Nanobody variants against a bacterial DUF1801 domain-containing protein

The site on this bacterial DUF1801 domain-containing protein mixes aromatic and aliphatic side chains with polar groups, spread over strands, loops and helices. A binder has to cover the nonpolar surface while leaving the polar groups either paired or in water.

Target sequence: MLKCNTIDEYIEQTPKDVQIILRKVRKLISELAPEASEKMAYGLATFYLNGNLVHFGAMKNHLGFYPSPSGIKAFEKELEGKYMYSKGAIQFPYDQEIPYELIGRITRFRIKENRSKD

Starting nanobody (VHH): ELQLVESGGGLVQAGGSLTVSCAASGFTFSDSFMHWSRQAPGKERELVATITTLGDTQYADTVKGRFTISRDNAKNTLYLQMNSLKPEDTAMYYCARVDEDYVSKVYWGQGTQVTVSG

The predicted pose of the binder on its target:
Amino acid sequence: MLKCNTIDEYIEQTPKDVQIILRKVRKLISELAPEASEKMAYGLATFYLNGNLVHFGAMKNHLGFYPSPSGIKAFEKELEGKYMYSKGAIQFPYDQEIPYELIGRITRFRIKENRSKD
Amino acid sequence: ELQLVESGGGLVQAGGSLTVSCAASGFTFSDSFMHWSRQAPGKERELVATITTLGDTQYADTVKGRFTISRDNAKNTLYLQMNSLKPEDTAMYYCARVDEDYVSKVYWGQGTQVTVSG
């Protein structure tokens, strides 16, 4: 896991049912930010657009999503009472529906932030 | 002033166990992603284990199943429990703090030497 060089390699090493989730998340982000580049950073799938954009990873029982502290703060009212989260991390449990629509909105917010960094 | 002070290293026989720890100060430990890295003589520093602010962990394949990273946020302390040690685990072990937005700033301690004989 920590030595994967590409997001493809990372996904291939996860369980088959998790691979479906990771591919959906990757597709969603790439469609929202087609100019973003992909890499592995700190053992996490990473999208880069004028700086780190978002990270995600497969944990034992949840999808980890890491949209930076600004992304968490901007959406905190939608996370409270629904998901475990910290200043920079959100957990989306596999035993619930993955909220792709929310992931998309947080990603769009981050895209807007990174594009305005001139 | 940010400080990371590793301790608990030493000489241990192959097959033995050792716990190293890292005392942190000068930043909000509970808001930081933390990891252990190691560097053997003549080799590049390698990422060994990571832990998120919510306690999610990842491991290098070379240590998975033998090493356990943990954190005690009340004591601002990071731990690495190393079991079934091999001579190949001989290295300087470094505690590191990663910036909460996953920028490339990594803050390192001075390291603690672990030497596995036999």

All structures and binding outcomes here are computed rather than measured. Numbering is sequential along each chain, not by an antibody scheme. Every mutation is in the nanobody, and each variant is built on the running best, initially the starting design.

L54F/Y102S changes CDR2 Leu54, which lies against target Tyr85, Ser86, Ala89 and Gln91, and CDR3 Tyr102, whose backbone hydrogen-bonds to target Asn52. The pair appears to impair predicted binding. No reliable bound structure emerges. A phenyl ring may fit the leucine's space poorly, but either mutation could be responsible.

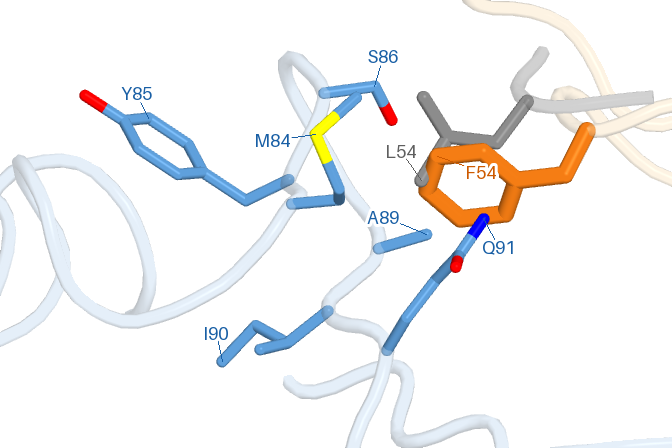
L54F near target Tyr85, Ser86, Ala89 and Gln91, with the old side chain gray, the new one orange and target residues blue. Throughout, dashed lines are the polar contacts of just the one model drawn; the text goes by what most predictions agree on, which may be fewer bonds.

F33Y/S104M alters CDR1 Phe33, which rests on target Tyr66, and CDR3 Ser104, which grazes target Tyr42. In comparison to the running best, this binder shows a loss of predicted affinity. Its placement is uncertain, and the added hydroxyl or the longer methionine may be hard to accommodate.

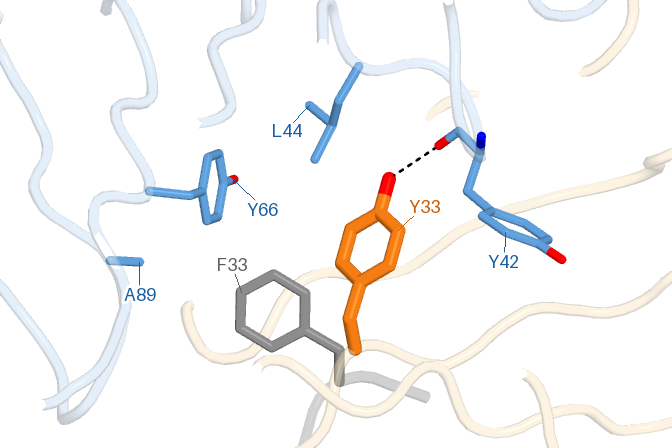
F33Y beside target Tyr42, Leu44, Tyr66 and Ala89.

D101E/Y102S lengthens CDR3 Asp101, in marginal contact with target His55, Ser68 and Pro69, and removes the ring of Tyr102, the backbone partner of target Asn52. The model returns impaired binding. With no dependable pose, the contacts offer no explanation.

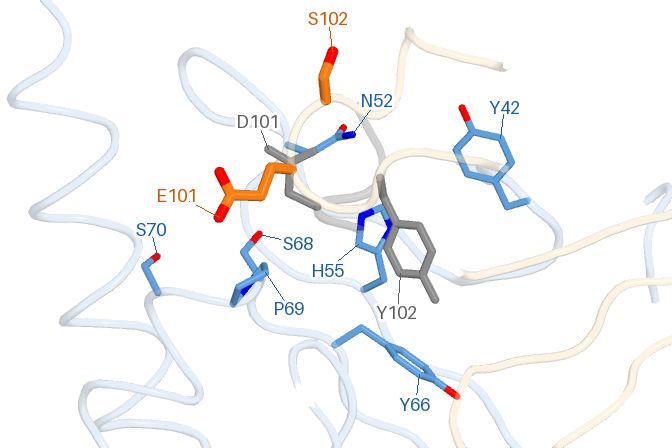
D101E/Y102S overlaid on the earlier pose, near target Asn52, His55, Ser68 and Pro69.

D56G/E100L removes two carboxylates. CDR2 Asp56 contacts target Met59 and hydrogen-bonds to target His62 and Gln91, while CDR3 Glu100 only brushes target Pro69. Computed binding for this variant is weaker than that of the running best. The complex is poorly defined, but losing the aspartate's hydrogen bonds is a plausible cost.

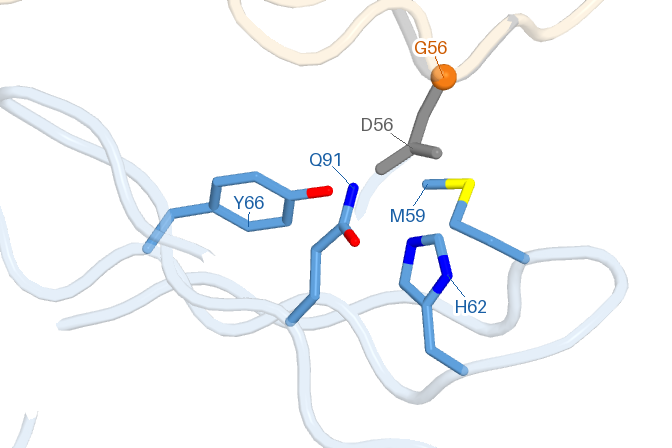
D56G overlaid on the earlier pose, with target Met59, His62, Tyr66 and Gln91.

F33V/Y102H replaces the Phe33 ring on target Tyr66 with a small branched side chain and puts histidine at the position next to target Asn52. These mutations appear to weaken modelled binding. The nanobody cannot be placed with confidence; valine may be too short to preserve the aromatic contact.

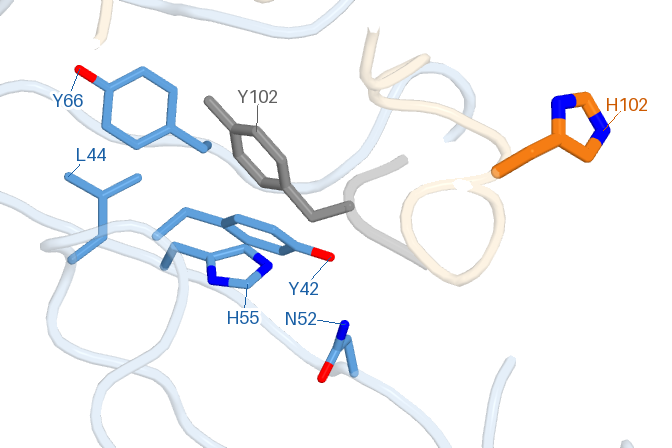
Y102H overlaid on the earlier pose, near target Tyr42, Asn52 and His55.

D101Y/S104I enlarges two peripheral residues, Asp101 near target His55, Ser68 and Pro69, and Ser104 near target Tyr42. Relative to the running best, predicted affinity falls. No trustworthy pose shows why, although these positions may have little use for bulk.

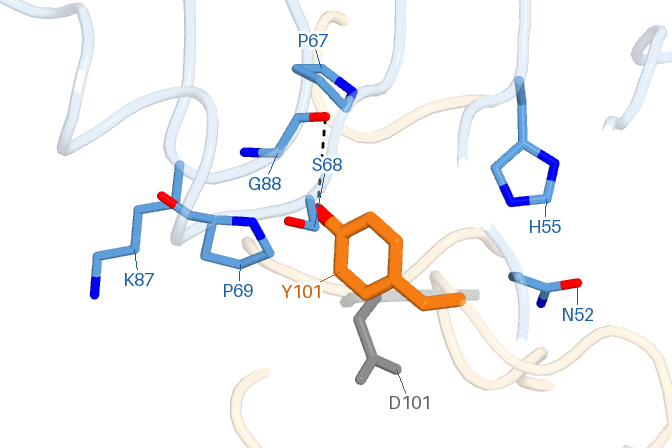
D101Y among target His55, Ser68, Pro69 and Lys87.

E100L/Y102S replaces Glu100, at the edge of target Pro69, and Tyr102, bonded through its backbone to target Asn52. The model returns improved binding, and this variant becomes the running best. Leu100 packs against target Tyr42, His55 and Tyr66, and its backbone hydrogen-bonds to target Ser68. Ser102 keeps a backbone bond to target Asn52 and adds a hydrogen bond to target Lys117. Binder His35 now meets target Tyr42, while binder Asp56 stops packing against target His62. Burying leucine among rings probably suits the site better than presenting a charge. Both mutations also occur in lower-ranked variants, so their partners matter.

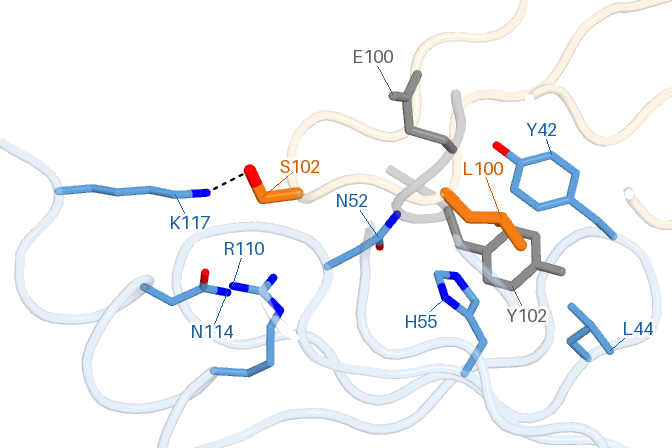
E100L/Y102S with the earlier binder overlaid on the new pose, near target Tyr42, Asn52, His55 and Lys117.

H35P/S102Y changes CDR1 His35, which touches target Tyr42, and reverts Ser102, the partner of target Asn52 and Lys117. Predicted binding is weaker than that of the running best. Pro35 still reaches target Tyr42, but Tyr102 makes neither hydrogen bond, and binder Phe33 shifts from target Tyr66 to Tyr42. The lost bonds or proline's backbone constraint could account for the decline.

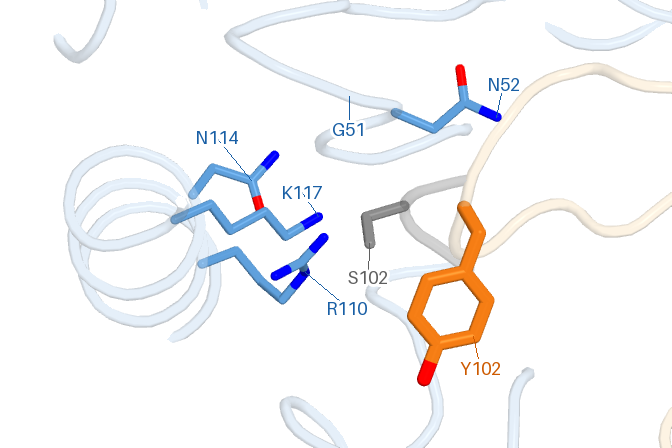
S102Y beside target Asn52, Arg110, Asn114 and Lys117.

D31G/T52N removes the salt bridge between CDR1 Asp31 and target Lys87 and replaces CDR2 Thr52, which sits against target Tyr66. The combination appears to impair predicted binding severely. No credible pose remains, and the loss of charge pairing and of threonine's compact packing may both contribute.

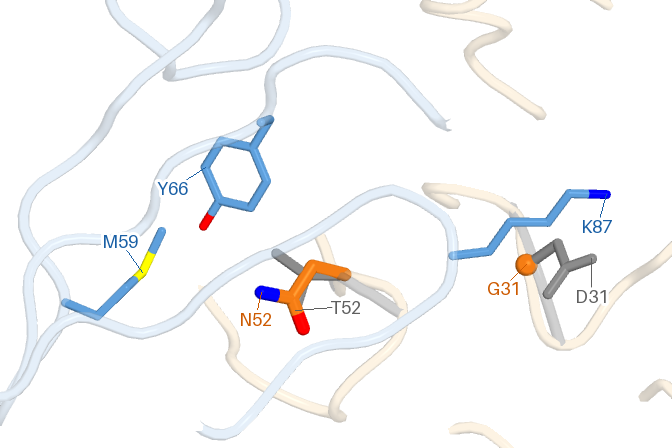
D31G/T52N overlaid on the earlier pose, with target Met59, Tyr66 and Lys87.

V98N/L100G changes two CDR3 residues on target Tyr42, with Leu100 also covering target His55 and Tyr66. Compared with the running best, the binder shows a large loss of computed affinity. Its orientation is unresolved. A polar amide and a glycine probably leave the aromatic patch without a nonpolar partner.

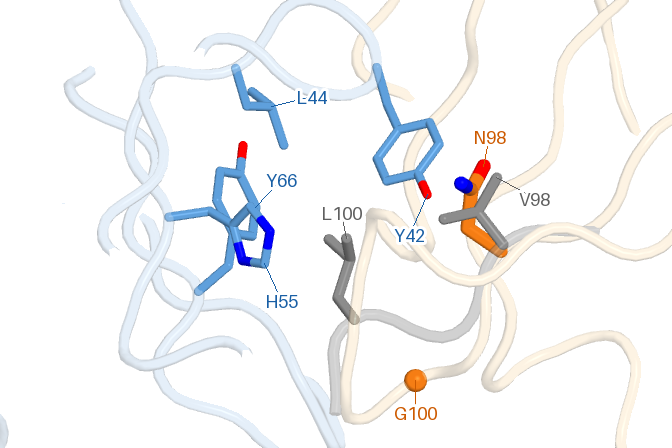
V98N/L100G overlaid on the earlier pose, facing target Tyr42, Leu44, His55 and Tyr66.

F33I/L100F takes the ring from Phe33, on target Tyr66, and introduces one in place of Leu100, on target Tyr42, His55 and Tyr66. The model returns greatly impaired binding. There is no reliable structure, but the result resembles those for tyrosine and valine at position 33, suggesting a preference for phenylalanine there.

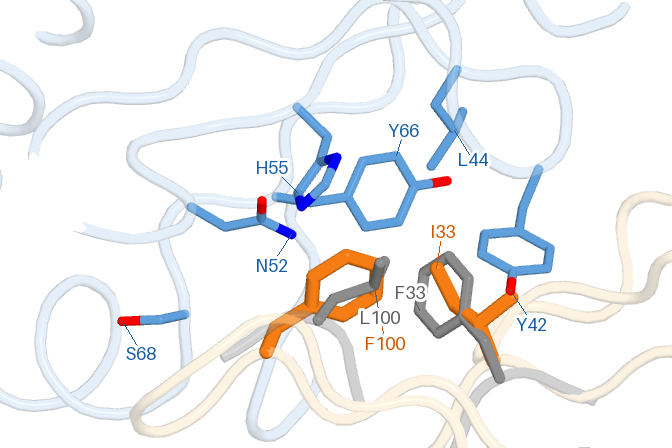
F33I/L100F near target Tyr42, Leu44, His55 and Tyr66.

L54Y/V98F puts aromatic side chains in place of Leu54, against target Tyr85, Ser86, Ala89 and Gln91, and Val98, against target Tyr42. Expected binding is far weaker than that of the running best. No pose is well supported, and either ring may crowd a space suited to an aliphatic group.

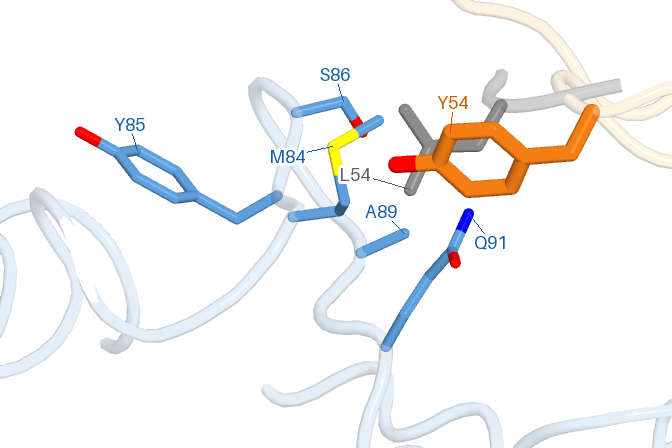
L54Y beside target Tyr85, Ser86, Ala89 and Gln91.

T53D/L100F alters CDR2 Thr53, hydrogen-bonded to target Ser86, and Leu100 among target Tyr42, His55 and Tyr66. The pair appears to improve predicted binding and is carried forward. Asp53 keeps the bond to target Ser86. Phe100 contacts target Leu44 and His55 but gives up Tyr42, Tyr66 and the bond to Ser68. These contacts do not readily explain the gain, though the new carboxylate might benefit from nearby target Lys87. Since Phe100 is tolerated here, F33I becomes the likelier liability in F33I/L100F.

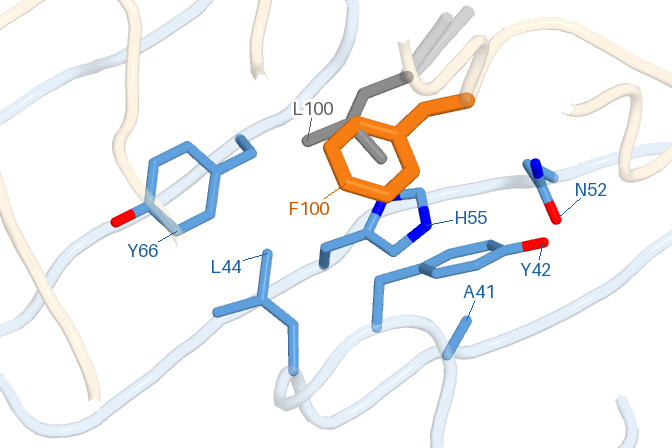
L100F among target Tyr42, Leu44, His55 and Tyr66.

Y59L/F100Q replaces CDR2 Tyr59, which skims target Met1 and Leu2, and Phe100, on target Leu44 and His55. In comparison to the running best, modelled affinity drops. Leu59 remains peripheral, and Gln100 has only glancing contact with target Ser68, Pro69 and Gly88, although binder Phe33 gains packing on that glycine. The loss of nonpolar packing at position 100 is the more likely cause.

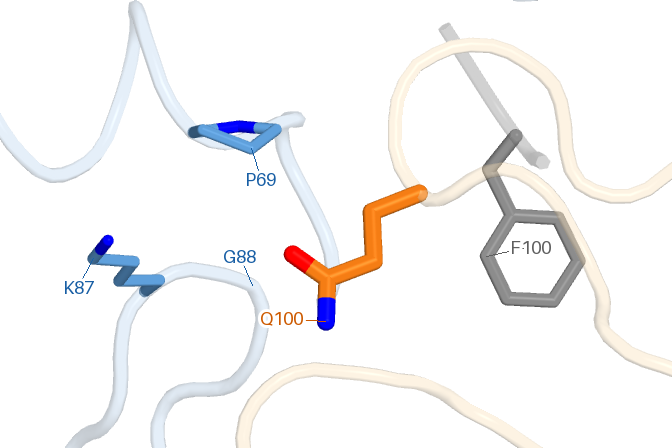
F100Q with the earlier binder overlaid on the new pose, near target Pro69, Lys87 and Gly88.

V98L/F100L lengthens Val98, on target Tyr42, and returns Phe100, on target Leu44 and His55, to leucine. The model gives greatly improved binding, making this the running best. Leu98 stays on target Tyr42, while Leu100 spans target Tyr42, Leu44, His55 and Tyr66 and bonds through its backbone to target Asn52 and His55. Binder Phe33 gains target Gly88, and binder Ser102 gains a hydrogen bond to target Asn52. Binder Gln58 moves its hydrogen bond from the backbone of target Gly43 to that of Tyr42, a residue that binder Val106 no longer packs against. The two leucines probably fit the patch more closely together, but their contributions cannot be separated.

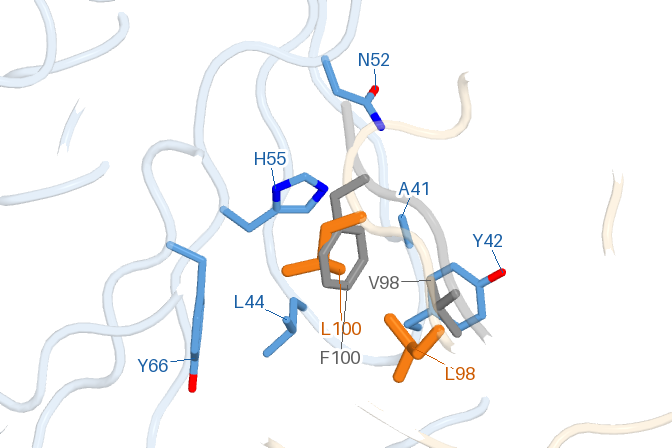
V98L/F100L facing target Tyr42, Leu44, Asn52, His55 and Tyr66.

D56E/L100G extends Asp56, the partner of target Met59, His62 and Gln91, and removes the Leu100 side chain from target Tyr42, Leu44, His55 and Tyr66. Predicted binding is far weaker than that of the running best. Glu56 retains target Met59 and His62 and trades Gln91 for Tyr66, whereas Gly100 makes no persistent contact. Among other shifts, binder Ser102 loses a hydrogen bond to target Asn52, and binder Asp53 gains one to the backbone of target Gly88. The vacated hydrophobic patch probably outweighs the new contacts.

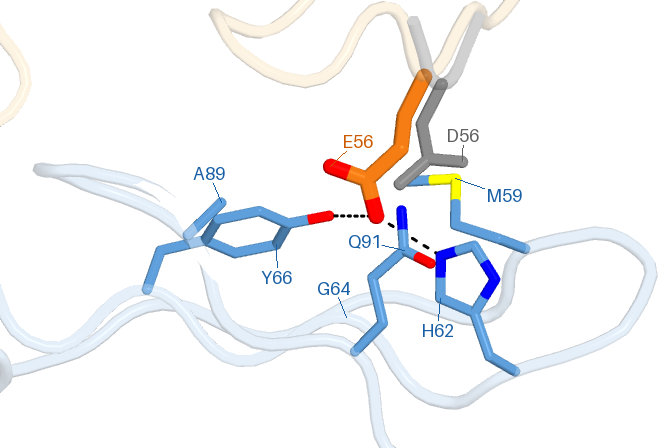
D56E beside target Met59, His62, Tyr66 and Gln91.

The best design overall carries T53D/V98L/E100L/Y102S relative to the start, with far better predicted binding and a confidently modelled interface.

Final sequence: ELQLVESGGGLVQAGGSLTVSCAASGFTFSDSFMHWSRQAPGKERELVATITDLGDTQYADTVKGRFTISRDNAKNTLYLQMNSLKPEDTAMYYCARLDLDSVSKVYWGQGTQVTVSG

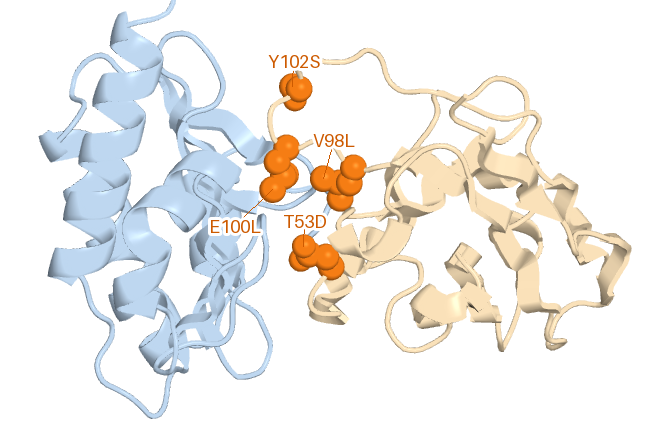
The final complex, with the target pale blue, the nanobody pale orange and side chains that differ from the start as orange spheres.

The predictions favor aliphatic coverage of target Tyr42, Leu44, His55 and Tyr66, best supplied by leucines at binder positions 98 and 100. Around them, the favored design keeps binder Phe33 and Thr52 on target Tyr66, binder Leu54 beside target Tyr85 and Ala89, and framework Leu47 on target Leu2 and Tyr42. Short polar side chains complete the interface: binder Asp31 pairs with target Lys87, Asp53 with target Ser86, Asp56 with target His62 and Gln91, and Ser102 with target Asn52. Because the mutations come in pairs, single-position preferences remain inferences. With that limit, the predictions argue against glycine or polar residues at binder position 100, aromatic rings at 54 and 98, replacing Phe33, and removing the carboxylates at 31 and 56.